Engineer: The target is the integron-associated effector binding protein domain-containing protein: MFLNILASIRTNNFQDEHCIEKIQALWQEQEGAVKEAFAQGEPVYAVYHDYASDYKGDYSLSICRLTDGELYDFDTSEQTYQVFEADKEDSQAVLHAWQRIWQAEETGELHRDYTIDFEKYDPDQTVAVFVATQKH

The starting nanobody, numbered sequentially along its chain, is: EVQLVESGGGLVQAGGSLRLSCAASGFTLGYLYMGWYRQAPGKQRVVVASIFFFVLTYYPDSVKGRFTISRDNAKNTVYLQMNSLKPEDTAVYYCAKIVYAGGIGEEHWGQGTQVTVSS

Here is the predicted structure of the unmutated complex.
């Protein structure tokens, strides 16, 4: 699929003391765009990209929407993904999904490509985390 | 410092209504998740209403059509309107705010407010 960036930040989960504040501000600035997408029945994407290293390093986070592919910032069509679905009744399901991903990576059960990963937020409240894997 | 303070609980007769308020301070209302939970004696805390991404609401079947979550960003407050109350709605009600990014996050809970529905 083809995605366009609406807004971006650069941060680090463990070394940027303002990480959560930056991500809140990123989403708050896009409130209008998010409401518009959901009103049209379209998902929104949180795209993790430009990793400096593994999950402990710096990364860019971009809020994205689908595009018709003429002008695009990301193309996910050639990447293999492992999908981690979020439980709608777990208010921390996305956090727990990332914790499971990191644990699987640390134990060698998951081999991440560190190209482009994303969270997909659907209008029906479905949330899933897509992590790029090394085997195409 | 983030604080969530619930108010508006109390005793009400079956069929009545209550409006709970959750006033947030030290932080702007969460964009990702705001929710109301309840815990009856001897039971697990369960969700009764939530808002994702400013607009996406969720209600379990037990309260759908009777409960409405809303928010007022200018007052930094989330509400739970509870109508057609039943004795089985008796519980401590908690408001929650959750923010996360890439595997880190913050979770904040209020102190809870008691709702008691008598027949």
């Amino acid at each position: 699929m083809f995605l366009n960036i609406l807004a971006s930040i650069r941060t680090n989960n463990f070394q940027d003391e303002h990480c959560i504040e930056k991500i809140q501000a990123l989403w708050q600035e896009q409130e209008g765009a998010v409401k518009e997408a959901f009103a049209q029945g379209e998902p929104v994407y949180a795209v993790y990209h430009d990793y400096a290293s593994d999950y402990k390093g710096d990364y860019s986070l971009s809020i994205c929407r689908l595009t018709d592919g003429e002008l695009y910032d990301f193309d996910t069509s050639e990447q293999t993904y492992q999908v981690f679905e979020a439980d709608k009744e777990d208010s921390q399901a996305v956090l727990h999904a990332w914790q499971r991903i990191w644990q699987a990576e640390e134990t060698g059960e998951l081999h991440r490509d560190y190209t482009i990963d994303f969270e997909k937020y659907d209008p029906d409240q479905t949330v899933a985390v897509f992590v790029a894997t090394q085997k195409h | 410092e983030v604080q969530l303070v619930e108010s508006g609980g109390g005793l009400v007769q079956a069929g009545g209504s209550l409006r709970l308020s959750c006033a947030a301070s030290g932080f702007t209302l969460g964009y990702l998740y705001m929710g109301w939970y309840r815990q009856a004696p001897g039971k697990q805390r369960v969700v009764v209403a939530s808002i994702f991404f400013f607009v996406l609401t969720y209600y379990p079947d037990s309260v759908k059509g009777r409960f409405t979550i809303s928010r007022d960003n200018a007052k930094n407050t989330v509400y739970l309107q509870m109508n057609s109350l039943k004795p089985e709605d008796t519980a401590v009600y908690y408001c929650a705010k959750i923010v996360y990014a890439g595997g880190i996050g913050e979770e904040h809970w209020g102190q809870g407010t008691q709702v008691t529905v008598s027949s």

Analyst: Every structure and outcome here comes from computational prediction, not from measurement.

Engineer: Binder Y58, in CDR2, hydrogen-bonds to target E89. What does Y58T do?

Analyst: The candidate ranks lower than the starting design, which remains the reference. No reliable binding pose emerges, so I can only infer that threonine is too short to reach E89.

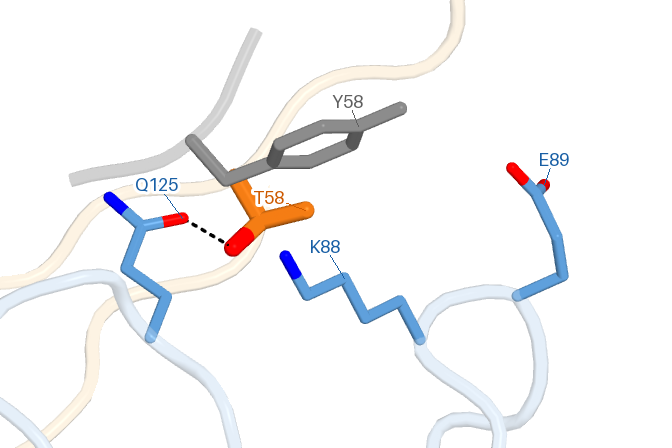
Y58T is shown near target K88, E89 and Q125, with the old side chain gray, the new one orange and target residues blue. These views use one predicted model apiece and draw its polar contacts as dashes; the text goes by what most predictions agree on, which may be fewer bonds.

Engineer: What about F54K with I98G? Binder F54 rests against target W27, Q28 and E31, and I98, in CDR3, touches target Q92.

Analyst: Predicted binding is weaker, so the reference stands. The pose is again uncertain. Losing an aromatic ring beside W27 could be costly, but the two replacements cannot be separated.

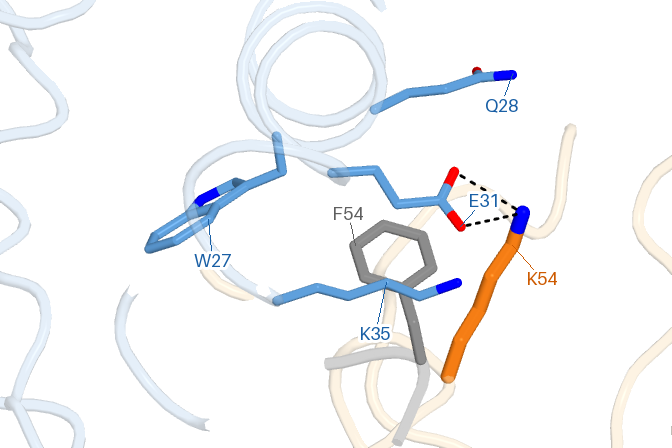
F54K is shown with target W27, Q28, E31 and K35.

Engineer: Binder F53, in CDR2, sits among target W27, V34, F38 and Y121. How does F53L fare?

Analyst: It outperforms the reference in silico and takes its place. Leucine keeps the aromatic partners, though it loses V34, and binder G102 loses a backbone hydrogen bond to target N13. A smaller hydrophobic side chain may fit more comfortably between these rings.

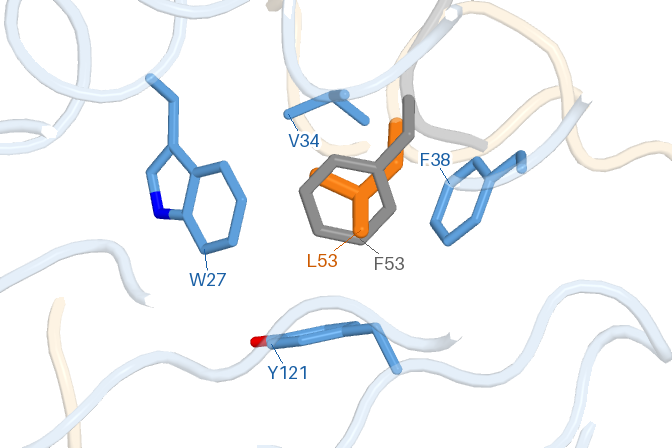
F53L is shown among target W27, V34, F38 and Y121.

Engineer: Suppose F52R is paired with I98G. Binder F52 lies against target Y121 and V127, and I98 against target Q92.

Analyst: The predicted effect is positive, and both carry forward. R52 hydrogen-bonds to the backbone of target K88 and D90, while G98 has no lasting contact. Binder Y37 and Y100 now bond to the backbone of target S91, though binder E107 loses its bond to Q92. Arginine may anchor this target loop, but neither replacement can take sole credit.

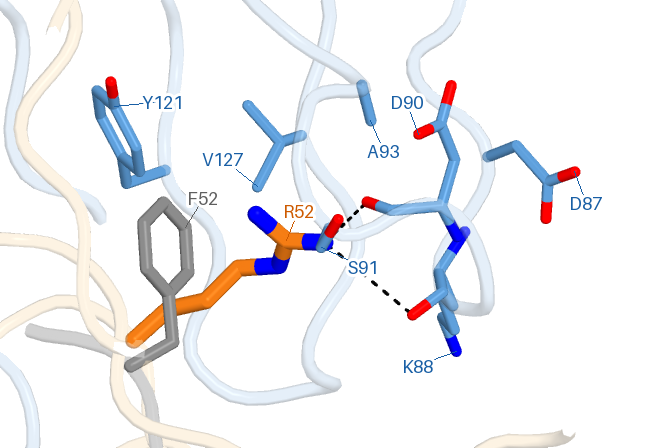
F52R is shown with target residues including K88, D90, Y121 and V127.

Engineer: Binder L29, in CDR1, has no consistent partner on the target. What happens with L29Y?

Analyst: The ranking is essentially unchanged, so the reference keeps leucine. Tyrosine touches target Q24 and A25 and makes a backbone hydrogen bond to Q24, while binder I104 loses target I20. The gains and the loss may cancel.

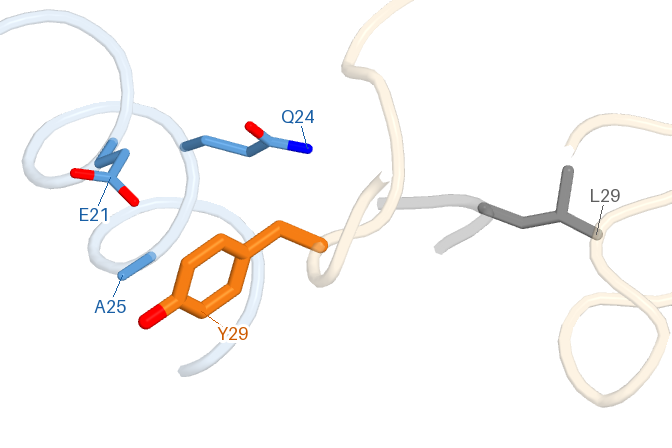
L29Y is shown near target E21, Q24 and A25, with the old binder overlaid on the new pose.

Engineer: And R52V with L53F? Binder R52 bonds to the backbone of target K88 and D90, and L53 meets target W27, F38 and Y121.

Analyst: That candidate ranks far lower and is dropped. V52 finds no steady partner, F53 misses F38, and binder F54 loses target W27 and V34. Releasing the loop and crowding the aromatic patch may both contribute.

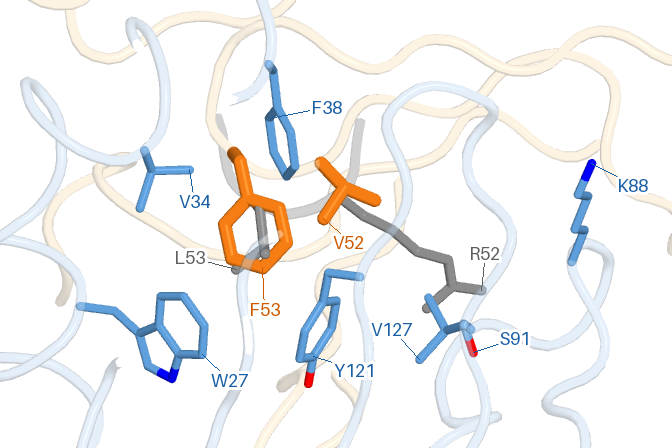
L53F and R52V are shown with target residues including W27, F38, K88 and Y121.

Engineer: Binder Y31, in CDR1, makes no stable target contact in the reference. What follows from Y31N?

Analyst: Predicted binding is about the same, and Y31 stays. Asparagine only grazes target Q28, suggesting that this position contributes little here.

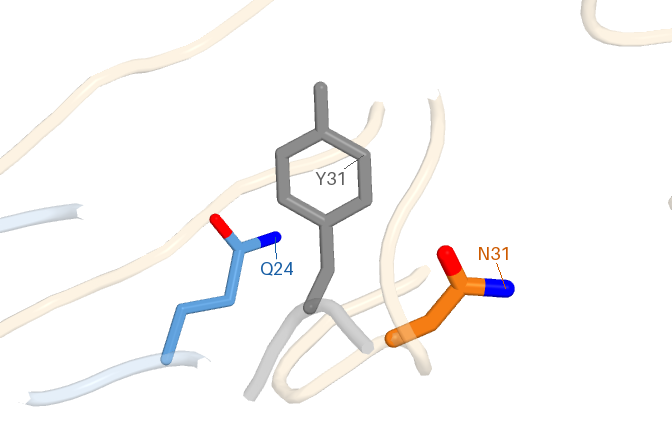
Y31N is shown beside target Q24.

Engineer: Binder Y58 lies along target K88 and E89 and hydrogen-bonds to E89. How does Y58R compare?

Analyst: It underperforms in silico, so tyrosine remains. Arginine forms a salt bridge with E89, but in the binder framework, Y37 loses target S91 and V47 loses target E89. Since threonine also ranks lower, the ring probably helps seat the target loop in a way that opposite charge alone does not.

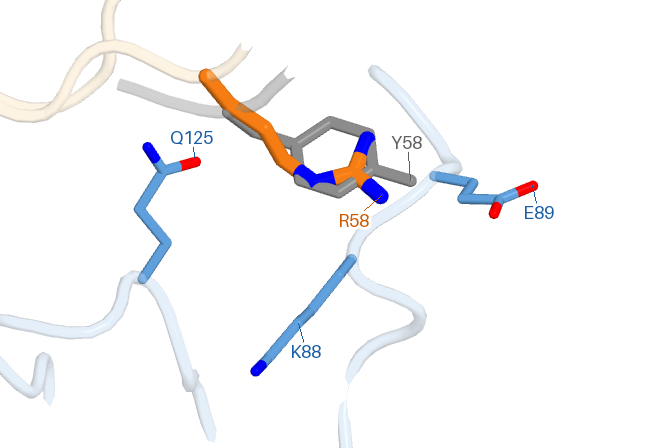
Y58R is shown with target K88, E89 and Q125.

Engineer: Consider L29Y, R52Y, Y100V and E107D together. Binder L29 has no steady partner, and R52 bonds to the backbone of target K88 and D90. In CDR3, Y100 touches target S91, Q92 and L95, while E107 bonds to S91 and touches Q92.

Analyst: The combination is predicted to strengthen binding and becomes the reference. Y29 meets target I20, E21 and Q24, and Y52 meets target Y121 and V127. V100 makes a backbone hydrogen bond to Q24, and D107 keeps glutamate's contacts. A better hold on the helix carrying Q24 is plausible, though this candidate isolates no single replacement.

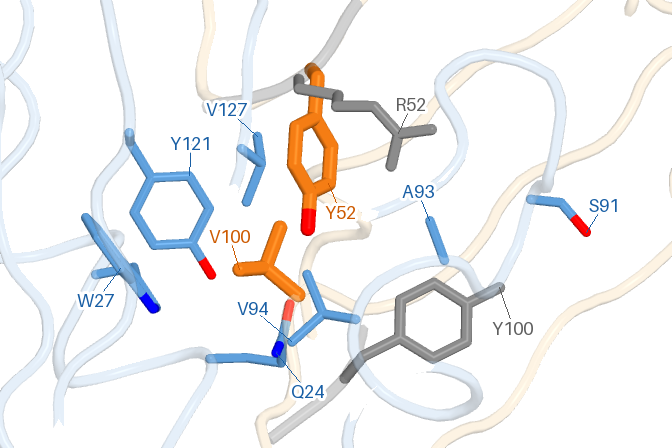
Y100V and R52Y are shown with target residues including Q24, S91, Y121 and V127.

Engineer: Binder D107 hydrogen-bonds to target S91 and rests on Q92. What does D107N change?

Analyst: Predicted binding is much weaker, and aspartate stays. Asparagine keeps those contacts, so they do not explain the drop. Elsewhere, binder Y29, F54 and V100 lose contacts with target I20, K35 and Q24, respectively. The negative charge may help maintain the binding geometry.

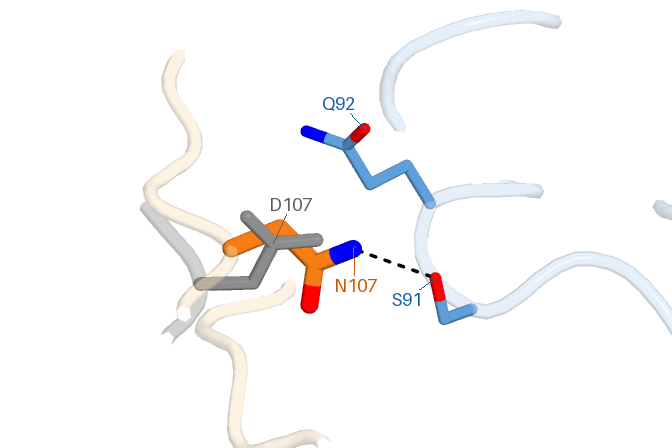
D107N is shown beside target S91 and Q92.

Engineer: Binder V100 has a backbone hydrogen bond to target Q24. What if V100Y restores the tyrosine?

Analyst: The predicted effect is negative, so valine is kept. Tyrosine only brushes target V94, the bond to Q24 disappears, and binder Y29 loses target I20. A compact side chain probably lets CDR3 approach the helix more closely.

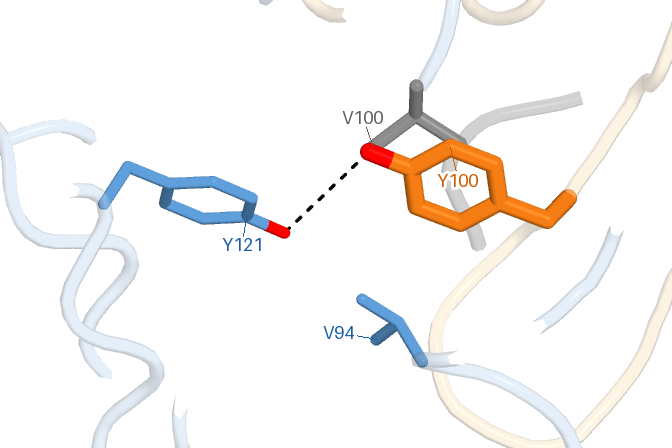
V100Y is shown near target V94 and Y121, with the old binder overlaid on the new pose.

Engineer: Binder Y29 covers target I20, E21 and Q24. Where does Y29L rank?

Analyst: Far lower, leaving the reference as it is. Leucine makes no lasting contact, and binder V99 and V100 both lose Q24. Tyrosine makes little difference in the earlier background, so its value seems to depend on the accompanying replacements, perhaps V100 engaging the same helix.

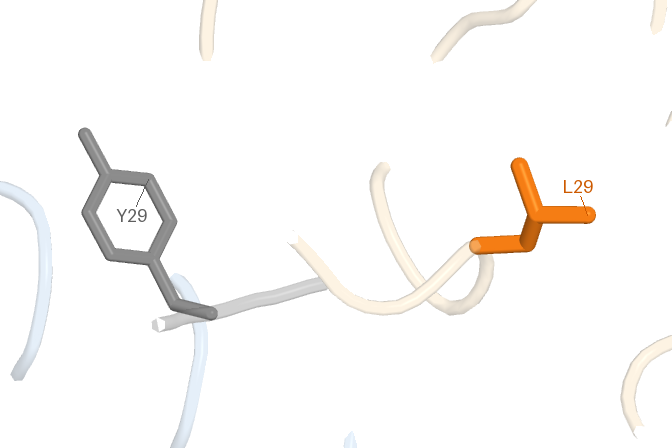
Y29L is shown with the old binder overlaid on the new pose and no target residue close enough to draw.

Engineer: Binder L32, in CDR1, touches target W27. How about L32F?

Analyst: It underperforms by a wide margin in silico and is set aside. Phenylalanine still touches W27, but binder Y37 loses its bond to the backbone of target E89, and binder F54 loses target K35. The extra bulk may shift the nanobody.

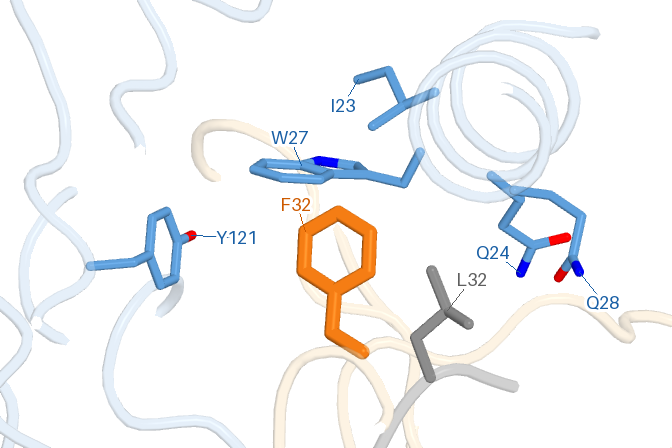
L32F is shown among target I23, Q24, W27, Q28 and Y121.

Engineer: Binder Y52 leans on target Y121 and V127. What is the effect of Y52R?

Analyst: Predicted binding is stronger, making this the reference. Arginine only skims target D87, K88, D90, A93 and V127, while binder V100 gains Y121. These light contacts hardly explain the gain, though a positive charge may suit the acidic loop.

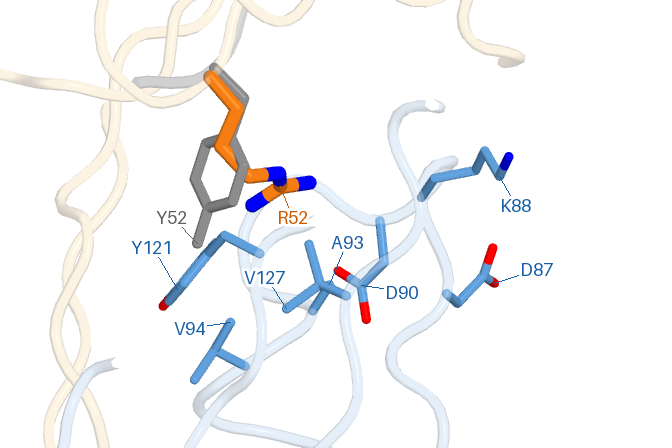
Y52R is shown with target residues including D87, K88, D90, Y121 and V127.

Engineer: Take V99G with D107E. Binder V99 touches target I20 and Q24, and D107 engages target S91 and Q92.

Analyst: The pair is predicted to weaken binding, and neither is kept. G99 makes a backbone hydrogen bond to Q92, and E107 retains aspartate's contacts. Binder V100 gains target I20 and I23, but binder Y29 loses that helix. Removing valine may loosen this region, although the longer acid could also matter.

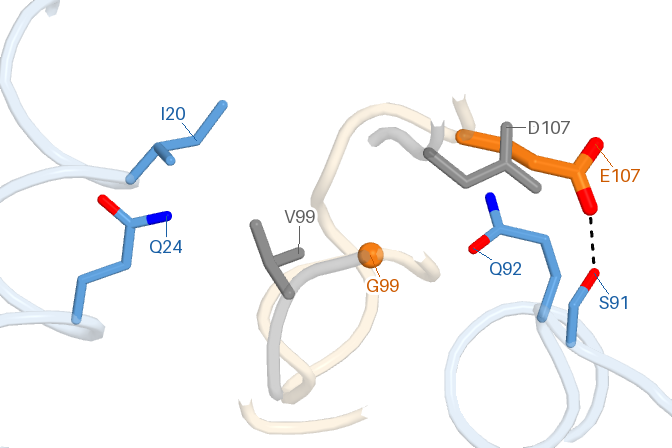
D107E and V99G are shown with target I20, Q24, S91 and Q92.

Engineer: Binder L56, in CDR2, sits against target F38 and P123. What comes of L56K?

Analyst: The predicted effect is strongly negative, so leucine remains. Lysine adds hydrogen bonds with target P123 and Q125 but leaves F38, and binder Y29, Y37 and F54 also lose contacts. The new polar bonds apparently cannot replace hydrophobic cover over F38.

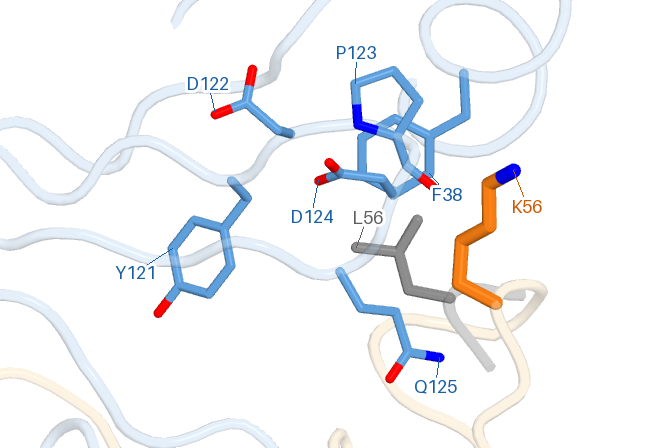
L56K is shown with target residues including F38, P123 and Q125.

Engineer: And Y29V, where the binder's tyrosine meets target I20, E21 and Q24?

Analyst: It ranks much lower, and tyrosine stays. Valine scarcely reaches target Q28. Binder Y31 picks up target Q24 and W27, while binder L32 loses W27 and V99 loses I20 and Q24. Like leucine, valine seems too small to support this arrangement along the helix.

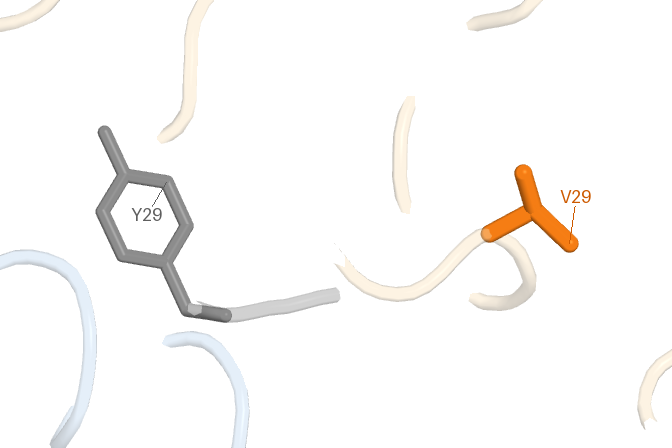
Y29V is shown with the old binder overlaid on the new pose and no target residue near enough to draw.

Engineer: Which design ranks highest overall?

Analyst: The one carrying L29Y, F52R, F53L, I98G, Y100V and E107D. It ranks far above the start, and its interface is confidently predicted. Its sequence is: EVQLVESGGGLVQAGGSLRLSCAASGFTYGYLYMGWYRQAPGKQRVVVASIRLFVLTYYPDSVKGRFTISRDNAKNTVYLQMNSLKPEDTAVYYCAKGVVAGGIGEDHWGQGTQVTVSS

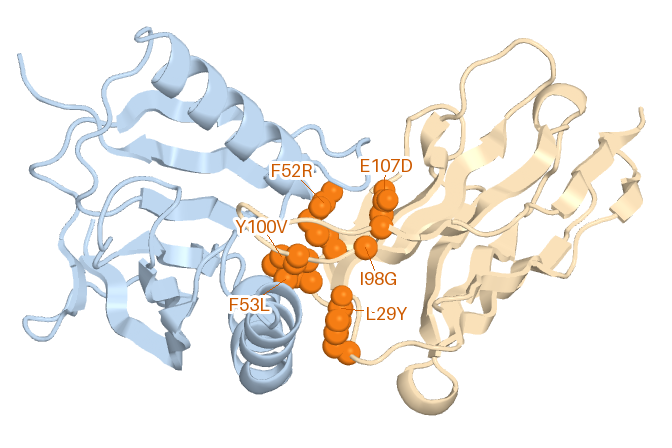
The final complex is shown with the target pale blue, the binder pale orange and side chains that differ from the start as orange spheres.

Engineer: What does this target want from a binder?

Analyst: The predictions favor closely fitted hydrophobic side chains around target W27, F38 and Y121. Leucine suits binder positions 32, 53 and 56, with F54 lying along the adjacent helix surface. Around target I20 and Q24, they favor binder Y29 working alongside compact valines at 99 and 100.

The target loop from D87 to Q92 calls for more polar partners: binder Y37 and Y58 for hydrogen bonds, arginine at 52, and aspartate rather than its neutral amide at 107. The contribution of binder G98 remains unresolved.

In the binder, the predictions argue against phenylalanine at 32 or 53, lysine at 56, and threonine or arginine at 58. Once the helix contacts are established, they also disfavor tyrosine at 100 and smaller aliphatic residues at 29. A new hydrogen bond or salt bridge needs weighing against the contacts lost elsewhere.